Student: The target is the CRISPR-associated endoribonuclease Cas6 from Clostridioides difficile: MHKEHEIKENGVIFKTMSPIIVKNKEGKYLDVEDSNYIECLNYIANLTLESIRGSGLRKPLEFIPLNFKKRVLKEKIRGFKEREFYYINAYAGTFFLKGDMEDLNALYKMGIGYRRTENAGMVDILK

The starting minibinder is: DVDRLIAFFRRFPGEQARKFVRVLRIIREEGLEGLDLEEMFDAMEDYARRRGIREFPRLRREVTQ

Here is the predicted structure of the unmutated complex.
């Protein structure tokens, strides 16, 4: 279990263990190039921390992709036999976050983005 | 050796090189000296390989000694 690695800086380089999903308020699955990607990433990270510990981000996250590629996810639509799928823009790879170290540690444990209960958005600090 | 990496990537046009420089500058300015950079070096090496930049593997070895 890699949760024993503690982030001791207000910055971290993560590698995804599963793709990160970011949506806007209208339900659009965002591309990393969308102008509001970082804002929406911050929004869901803030909600995640509020849910887990009762308080949101201490500081806004600064996000810089390093090698971060689109992974289009194919999902089944329940009840439609011939068109059983829809597609989700998601991203996998490596990226840098600047933020409060306590926030970064919590995100490391909980994951980033939407559908974390389905194991999306899991990240690691690989040696 | 962060300065060597900044000087190296500053020479290349394009968004990806600017992202590397931006992260390196944050690391230097915020004093993030405990950060494990191996994943970033992997990304940099992949970038260099895709663009035929042959100098980076040597630079990587020099800055990690």
């Amino acid at each position: 279990m890699h949760k024993e690695h503690e982030i001791k800086e207000n910055g971290v380089i993560f590698k995804t263990m599963s793709p990160i999903i970011v949506k806007n308020k209208e339900g659009k699955y965002l591309d990393v190039e969308d102008s509001n990607y970082i804002e929406c990433l911050n929004y869901i990270a803030n909600l995640t921390l509020e849910s887990i510990r009762g308080s949101g981000l201490r500081k806004p996250l600064e996000f810089i992709p390093l090698n971060f590629k689109k992974r289009v996810l194919k999902e089944k639509i329940r009840g439609f036999k011939e068109r059983e799928f829809y597609y989700i823009n998601a991203y996998a790879g490596t990226f840098f976050l600047k933020g409060d170290m306590e926030d970064l540690n919590a995100l490391y444990k909980m994951g980033i983005g939407y559908r974390r209960t389905e194991n999306a958005g899991m990240v690691d600090i690989l040696k | 050796d962060v300065d060597r990496l900044i000087a190296f990537f500053r020479r290349f046009p394009g968004e990806q090189a600017r992202k590397f420089v931006r992260v390196l500058r944050i690391i230097r300015e915020e004093g993030l000296e405990g950060l494990d950079l191996e994943e970033m070096f992997d990304a940099m090496e992949d970038y260099a390989r895709r663009r035929g930049i042959r100098e980076f593997p040597r630079l990587r070895r020099e800055v990690t000694q």

Tutor: Every structure and binding outcome here is computed, and none is measured.

Student: What does F20L do? The binder's F20, in helix 2, rests against target L66.

Tutor: The candidate scores below the starting design, which stays the reference. Leucine only grazes L66, so the larger ring probably fills this spot better.

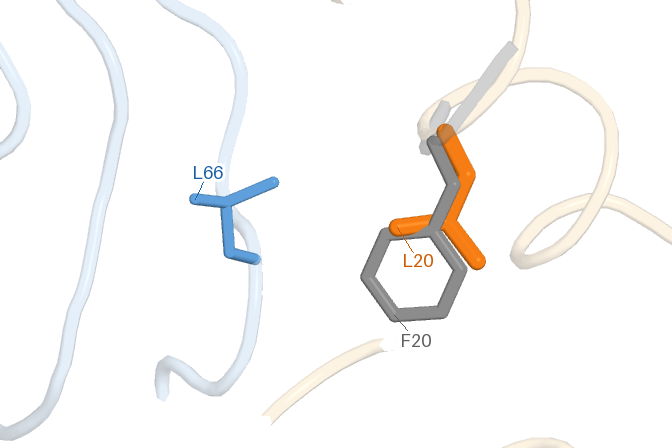
F20L beside target L66, with the old side chain gray, the new one orange and the target blue. Here and below, any dashes link polar atoms that lie close in one sampled model; the discussion ignores those that don't recur across predictions.

Student: Next come G34L and M40S. Loop residue G34 hydrogen-bonds through its backbone to target E9, while M40, in helix 3, contacts target I13 and L66.

Tutor: Predicted affinity is far lower, and no reliable binding pose emerges. Losing methionine's nonpolar contacts may matter, but the substitutions cannot be separated.

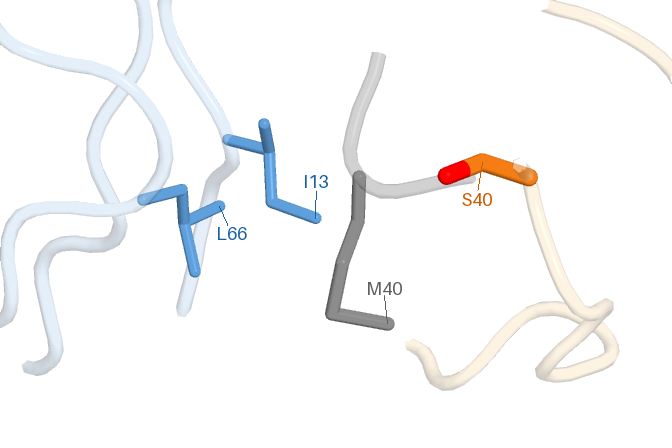
M40S overlaid on the reference pose, with target I13 and L66.

Student: And E39I with M40K? E39, beside M40 in helix 3, lies against target K15 and T94.

Tutor: This scores far below the reference, again without a dependable pose. Lysine may bring a charge between nonpolar I13 and L66, though isoleucine could also contribute.

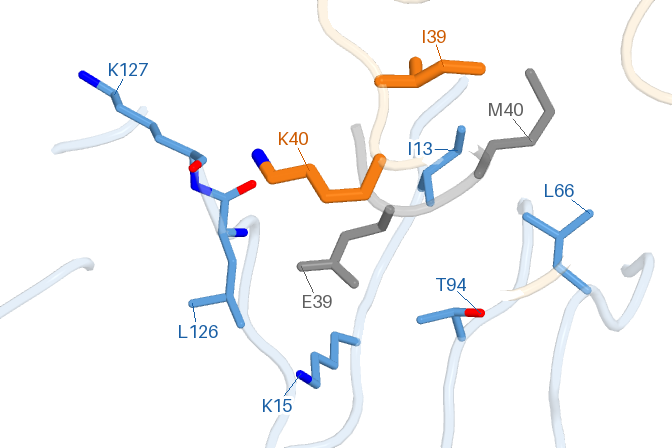
E39I and M40K overlaid on the reference pose, near target I13, K15, L66 and T94.

Student: What about E39N alone, at that same K15 and T94 contact?

Tutor: The modelled interface improves, making this the new reference. N39 keeps the K15 contact and hydrogen-bonds to the backbone of target I125. Binder D36 also reaches I125, while binder L35 leaves target I13. A shorter, neutral side chain may suit this spot.

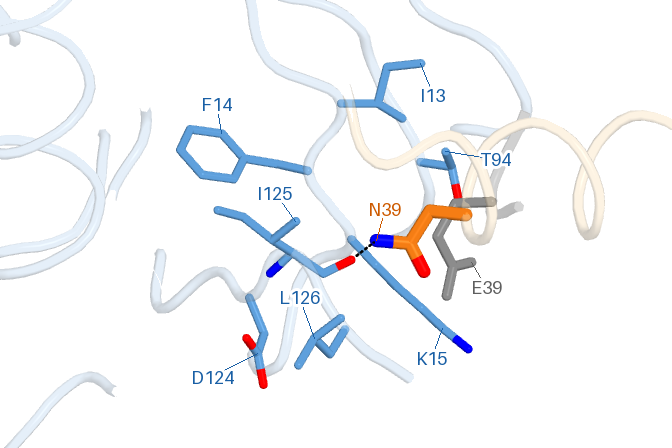
E39N with target K15, T94 and I125.

Student: Then N39S, replacing the asparagine that touches target K15 and I125?

Tutor: It scores about level, so N39 stays. Serine only brushes target I13, T94 and L126, and both the hydrogen bond and D36's contact with I125 disappear. That suggests shedding glutamate matters more than gaining the bond.

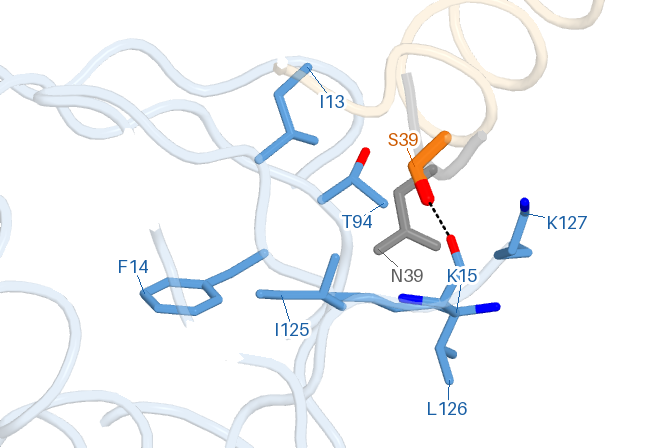
N39S with target I13, T94, I125 and L126.

Student: How about E38Q with D46Y, both in helix 3? E38 contacts target K127, and D46 skims target N67.

Tutor: The candidate is predicted to bind far worse, and its placement is uncertain. Lost attraction to K127 or tyrosine's bulk could be responsible, but neither is isolated.

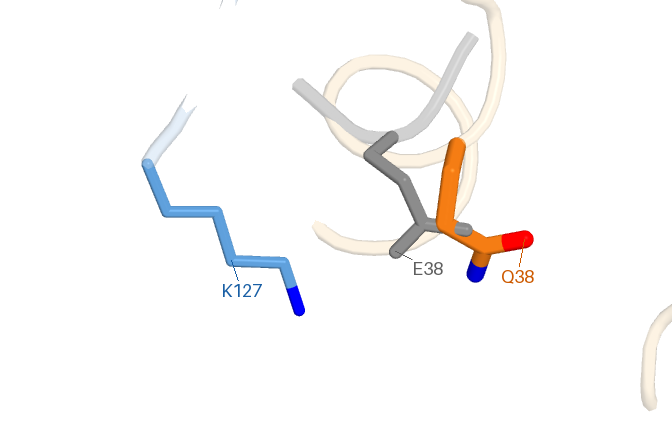
E38Q overlaid on the reference pose, with target K127.

Student: And G34E with D46T, at the backbone bond to target E9 and the faint contact with N67?

Tutor: Predicted affinity is essentially unchanged, and the reference stands. E34 keeps the bond and leans against E9, while T46 still skims N67. Binder E33 and L35 gain backbone bonds to E9, but L35 stops nestling against E9 and target G11. Glycine is apparently not essential here.

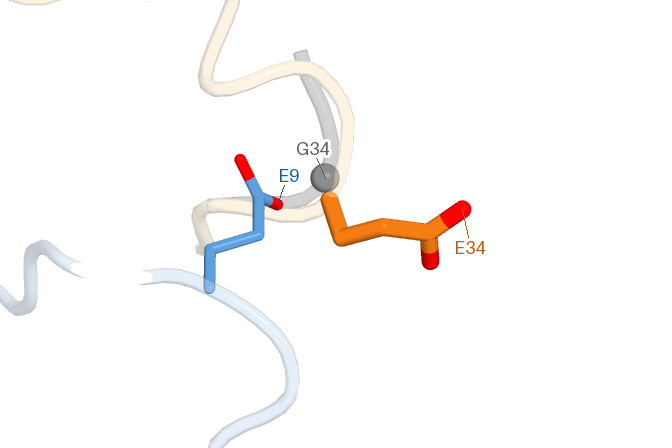
G34E beside target E9.

Student: What does N39D do to the position contacting target K15 and the I125 backbone?

Tutor: The modelled interface deteriorates. Aspartate touches only target T94, and D36 loses I125. Since it is nearly asparagine's size, negative charge looks like the problem, consistent with glutamate's result, even with positive K15 nearby.

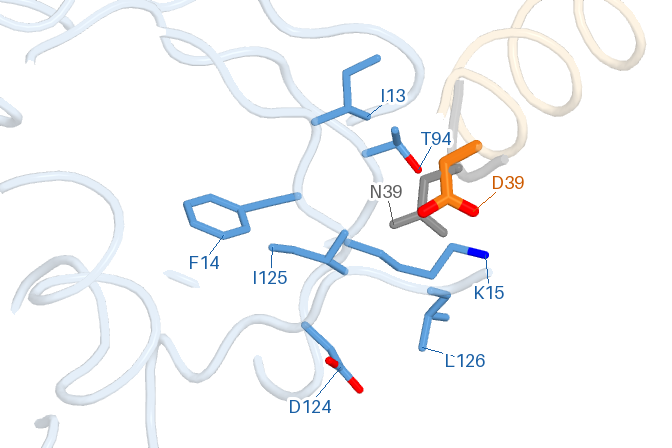
N39D with target K15, T94 and I125.

Student: Now V23Y. This helix 2 valine sits against target I64 and F96.

Tutor: It scores far below the reference, with no trustworthy pose. Tyrosine is probably too large for the space between these nonpolar strand residues.

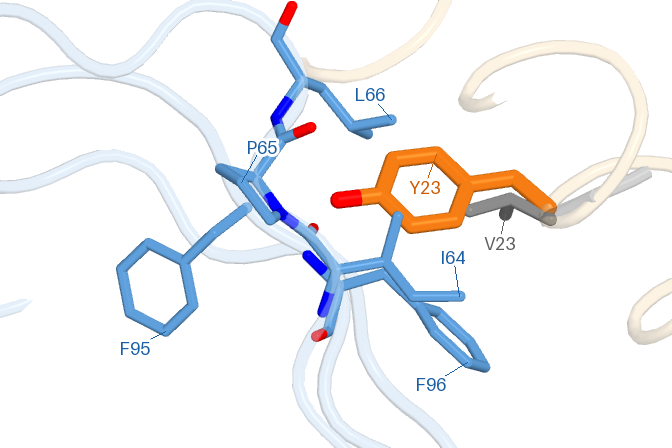
V23Y overlaid on the reference pose, with target I64 and F96.

Student: What about Q16F with R60Y? Q16, in helix 2, hydrogen-bonds to the backbone of target L66, while R60, in helix 4, has no stable target contact.

Tutor: Predicted affinity is much lower. Neither new ring holds onto the target. Binder L32 gains target N10, but binder L35, D36 and N39 lose contacts. Phenylalanine cannot make glutamine's hydrogen bond, a plausible cause, although R60Y may contribute.

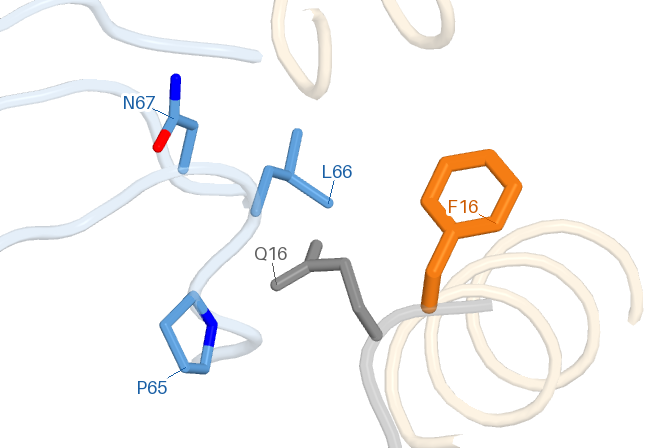
Q16F with target P65, L66 and N67.

Student: And R22M, where the helix 2 arginine lies against target I64?

Tutor: It is predicted to bind far worse. Methionine still touches I64, but L35 loses target E9 and N39 loses its bond to I125. Arginine's charge may help near target E62, its salt-bridge partner in the starting design, though that bridge is absent from the reference. The contacts leave the large drop unexplained.

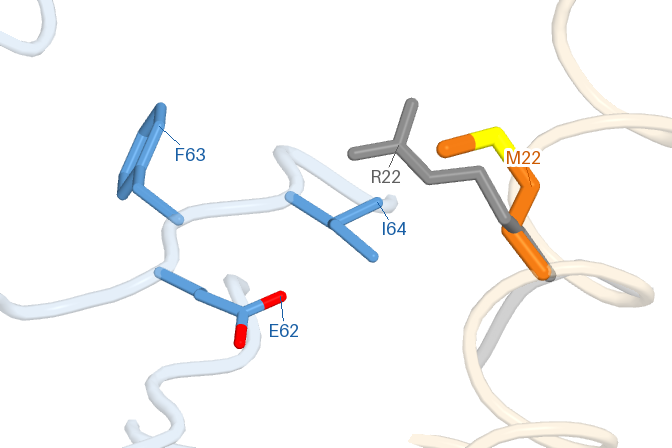
R22M with target E62 and I64.

Student: How does I26H with D46T fare? I26, in helix 2, contacts target F96, and D46 grazes target N67.

Tutor: The modelled interface deteriorates sharply. H26 still touches F96 and adds a hydrogen bond to target E62, while T46 grazes N67. D46T appears earlier in a neutral pair, so I suspect the polar histidine suits F96 poorly, despite its new bond.

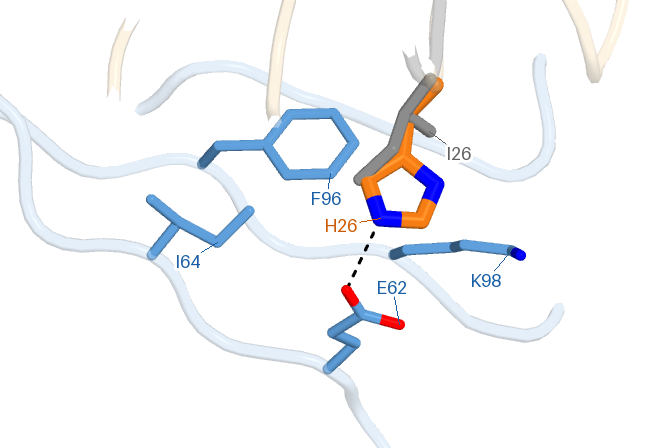
I26H with target E62 and F96.

Student: Next, E33N with R60F. Loop residue E33 lightly touches target E9, and R60 has no lasting target partner.

Tutor: The pair scores below the reference. N33 and L35 make backbone bonds to E9, and N39 bonds to the backbone of target L126, but D36 loses I125 and N39 loses K15. F60 finds no steady partner. These mixed shifts give no clear cause.

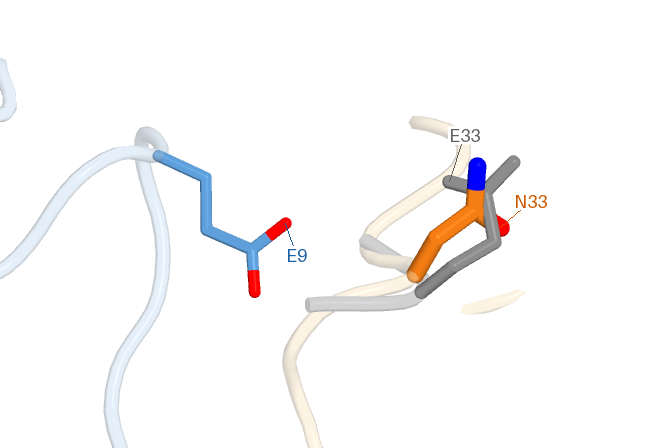
E33N beside target E9.

Student: What about D36S with N39L? Loop residue D36 touches target I125, while N39 contacts K15 and the I125 backbone.

Tutor: Predicted affinity is higher, and this becomes the reference. S36 hydrogen-bonds to the backbone of target L126 and touches K127. L39 settles against target I13, K15, T94 and L126, while binder L35 regains I13 and gives up E9 and G11. Leucine plausibly fills a largely nonpolar patch as serine secures its edge, but neither earns the credit alone.

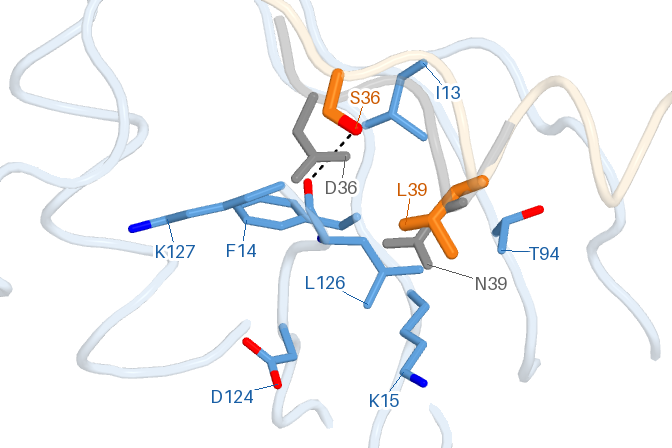
D36S and N39L with target I13, K15, T94, L126 and K127.

Student: And E30D? E30, in helix 2, lies along target K98 and forms a salt bridge with it.

Tutor: It scores about the same, so E30 stays. The shorter aspartate keeps the salt bridge without the other contact, suggesting that length matters little here.

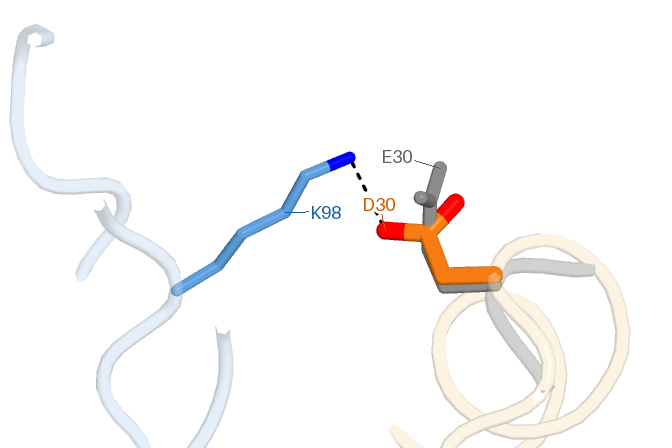
E30D beside target K98.

Student: What of F20G with D46T, at the contact with target L66 and the light touch on N67?

Tutor: This candidate is predicted to bind worse. G20 hardly reaches L66, and T46 has no consistent contact. Binder L39 trades target T94 and L126 for I125, and L35 regains G11. Losing the ring is the likely cause, as with F20L, and glycine may also loosen the helix.

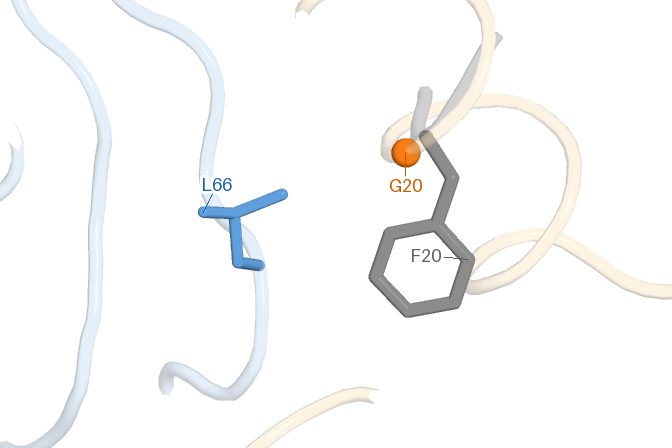
F20G beside target L66.

Student: Which design comes out best overall?

Tutor: The one carrying D36S and, by way of asparagine, E39L. It scores far above the start, with a confidently modelled interface: DVDRLIAFFRRFPGEQARKFVRVLRIIREEGLEGLSLELMFDAMEDYARRRGIREFPRLRREVTQ

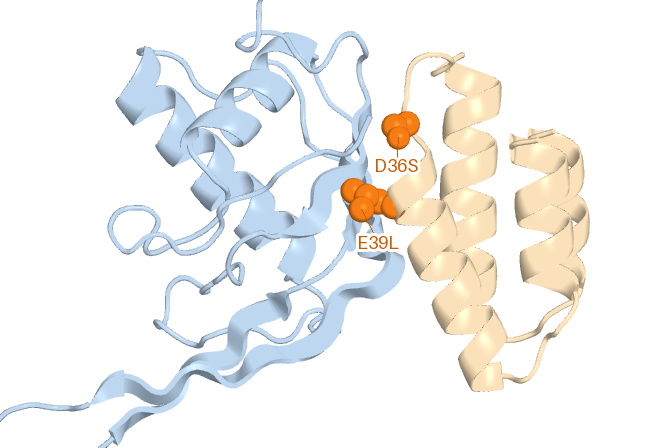
The final complex, with the target pale blue, the binder pale orange and side chains differing from the start as orange spheres.

Student: So what does this target want from a binder?

Tutor: The predictions favor nonpolar side chains fitted to its strands: a large ring at binder position 20 against target L66, a compact residue at 23 against I64 and F96, and isoleucine at 26 against F96. Binder L32, L35 and M40 extend that surface, though none is tested alone. Position 39 prefers a neutral residue, and does best as leucine against target I13, K15, T94 and L126, paired with serine at 36 bonding to the L126 backbone.

Around the edge, they favor keeping binder R22 by target I64, Q16 bonded to the L66 backbone, and either acid at 30 facing K98. They disfavor an acid at 39, a smaller residue at 20, bulk at 23 and, on paired evidence only, polar residues at 26 or 40. An extra hydrogen bond is no guarantee of better predicted binding.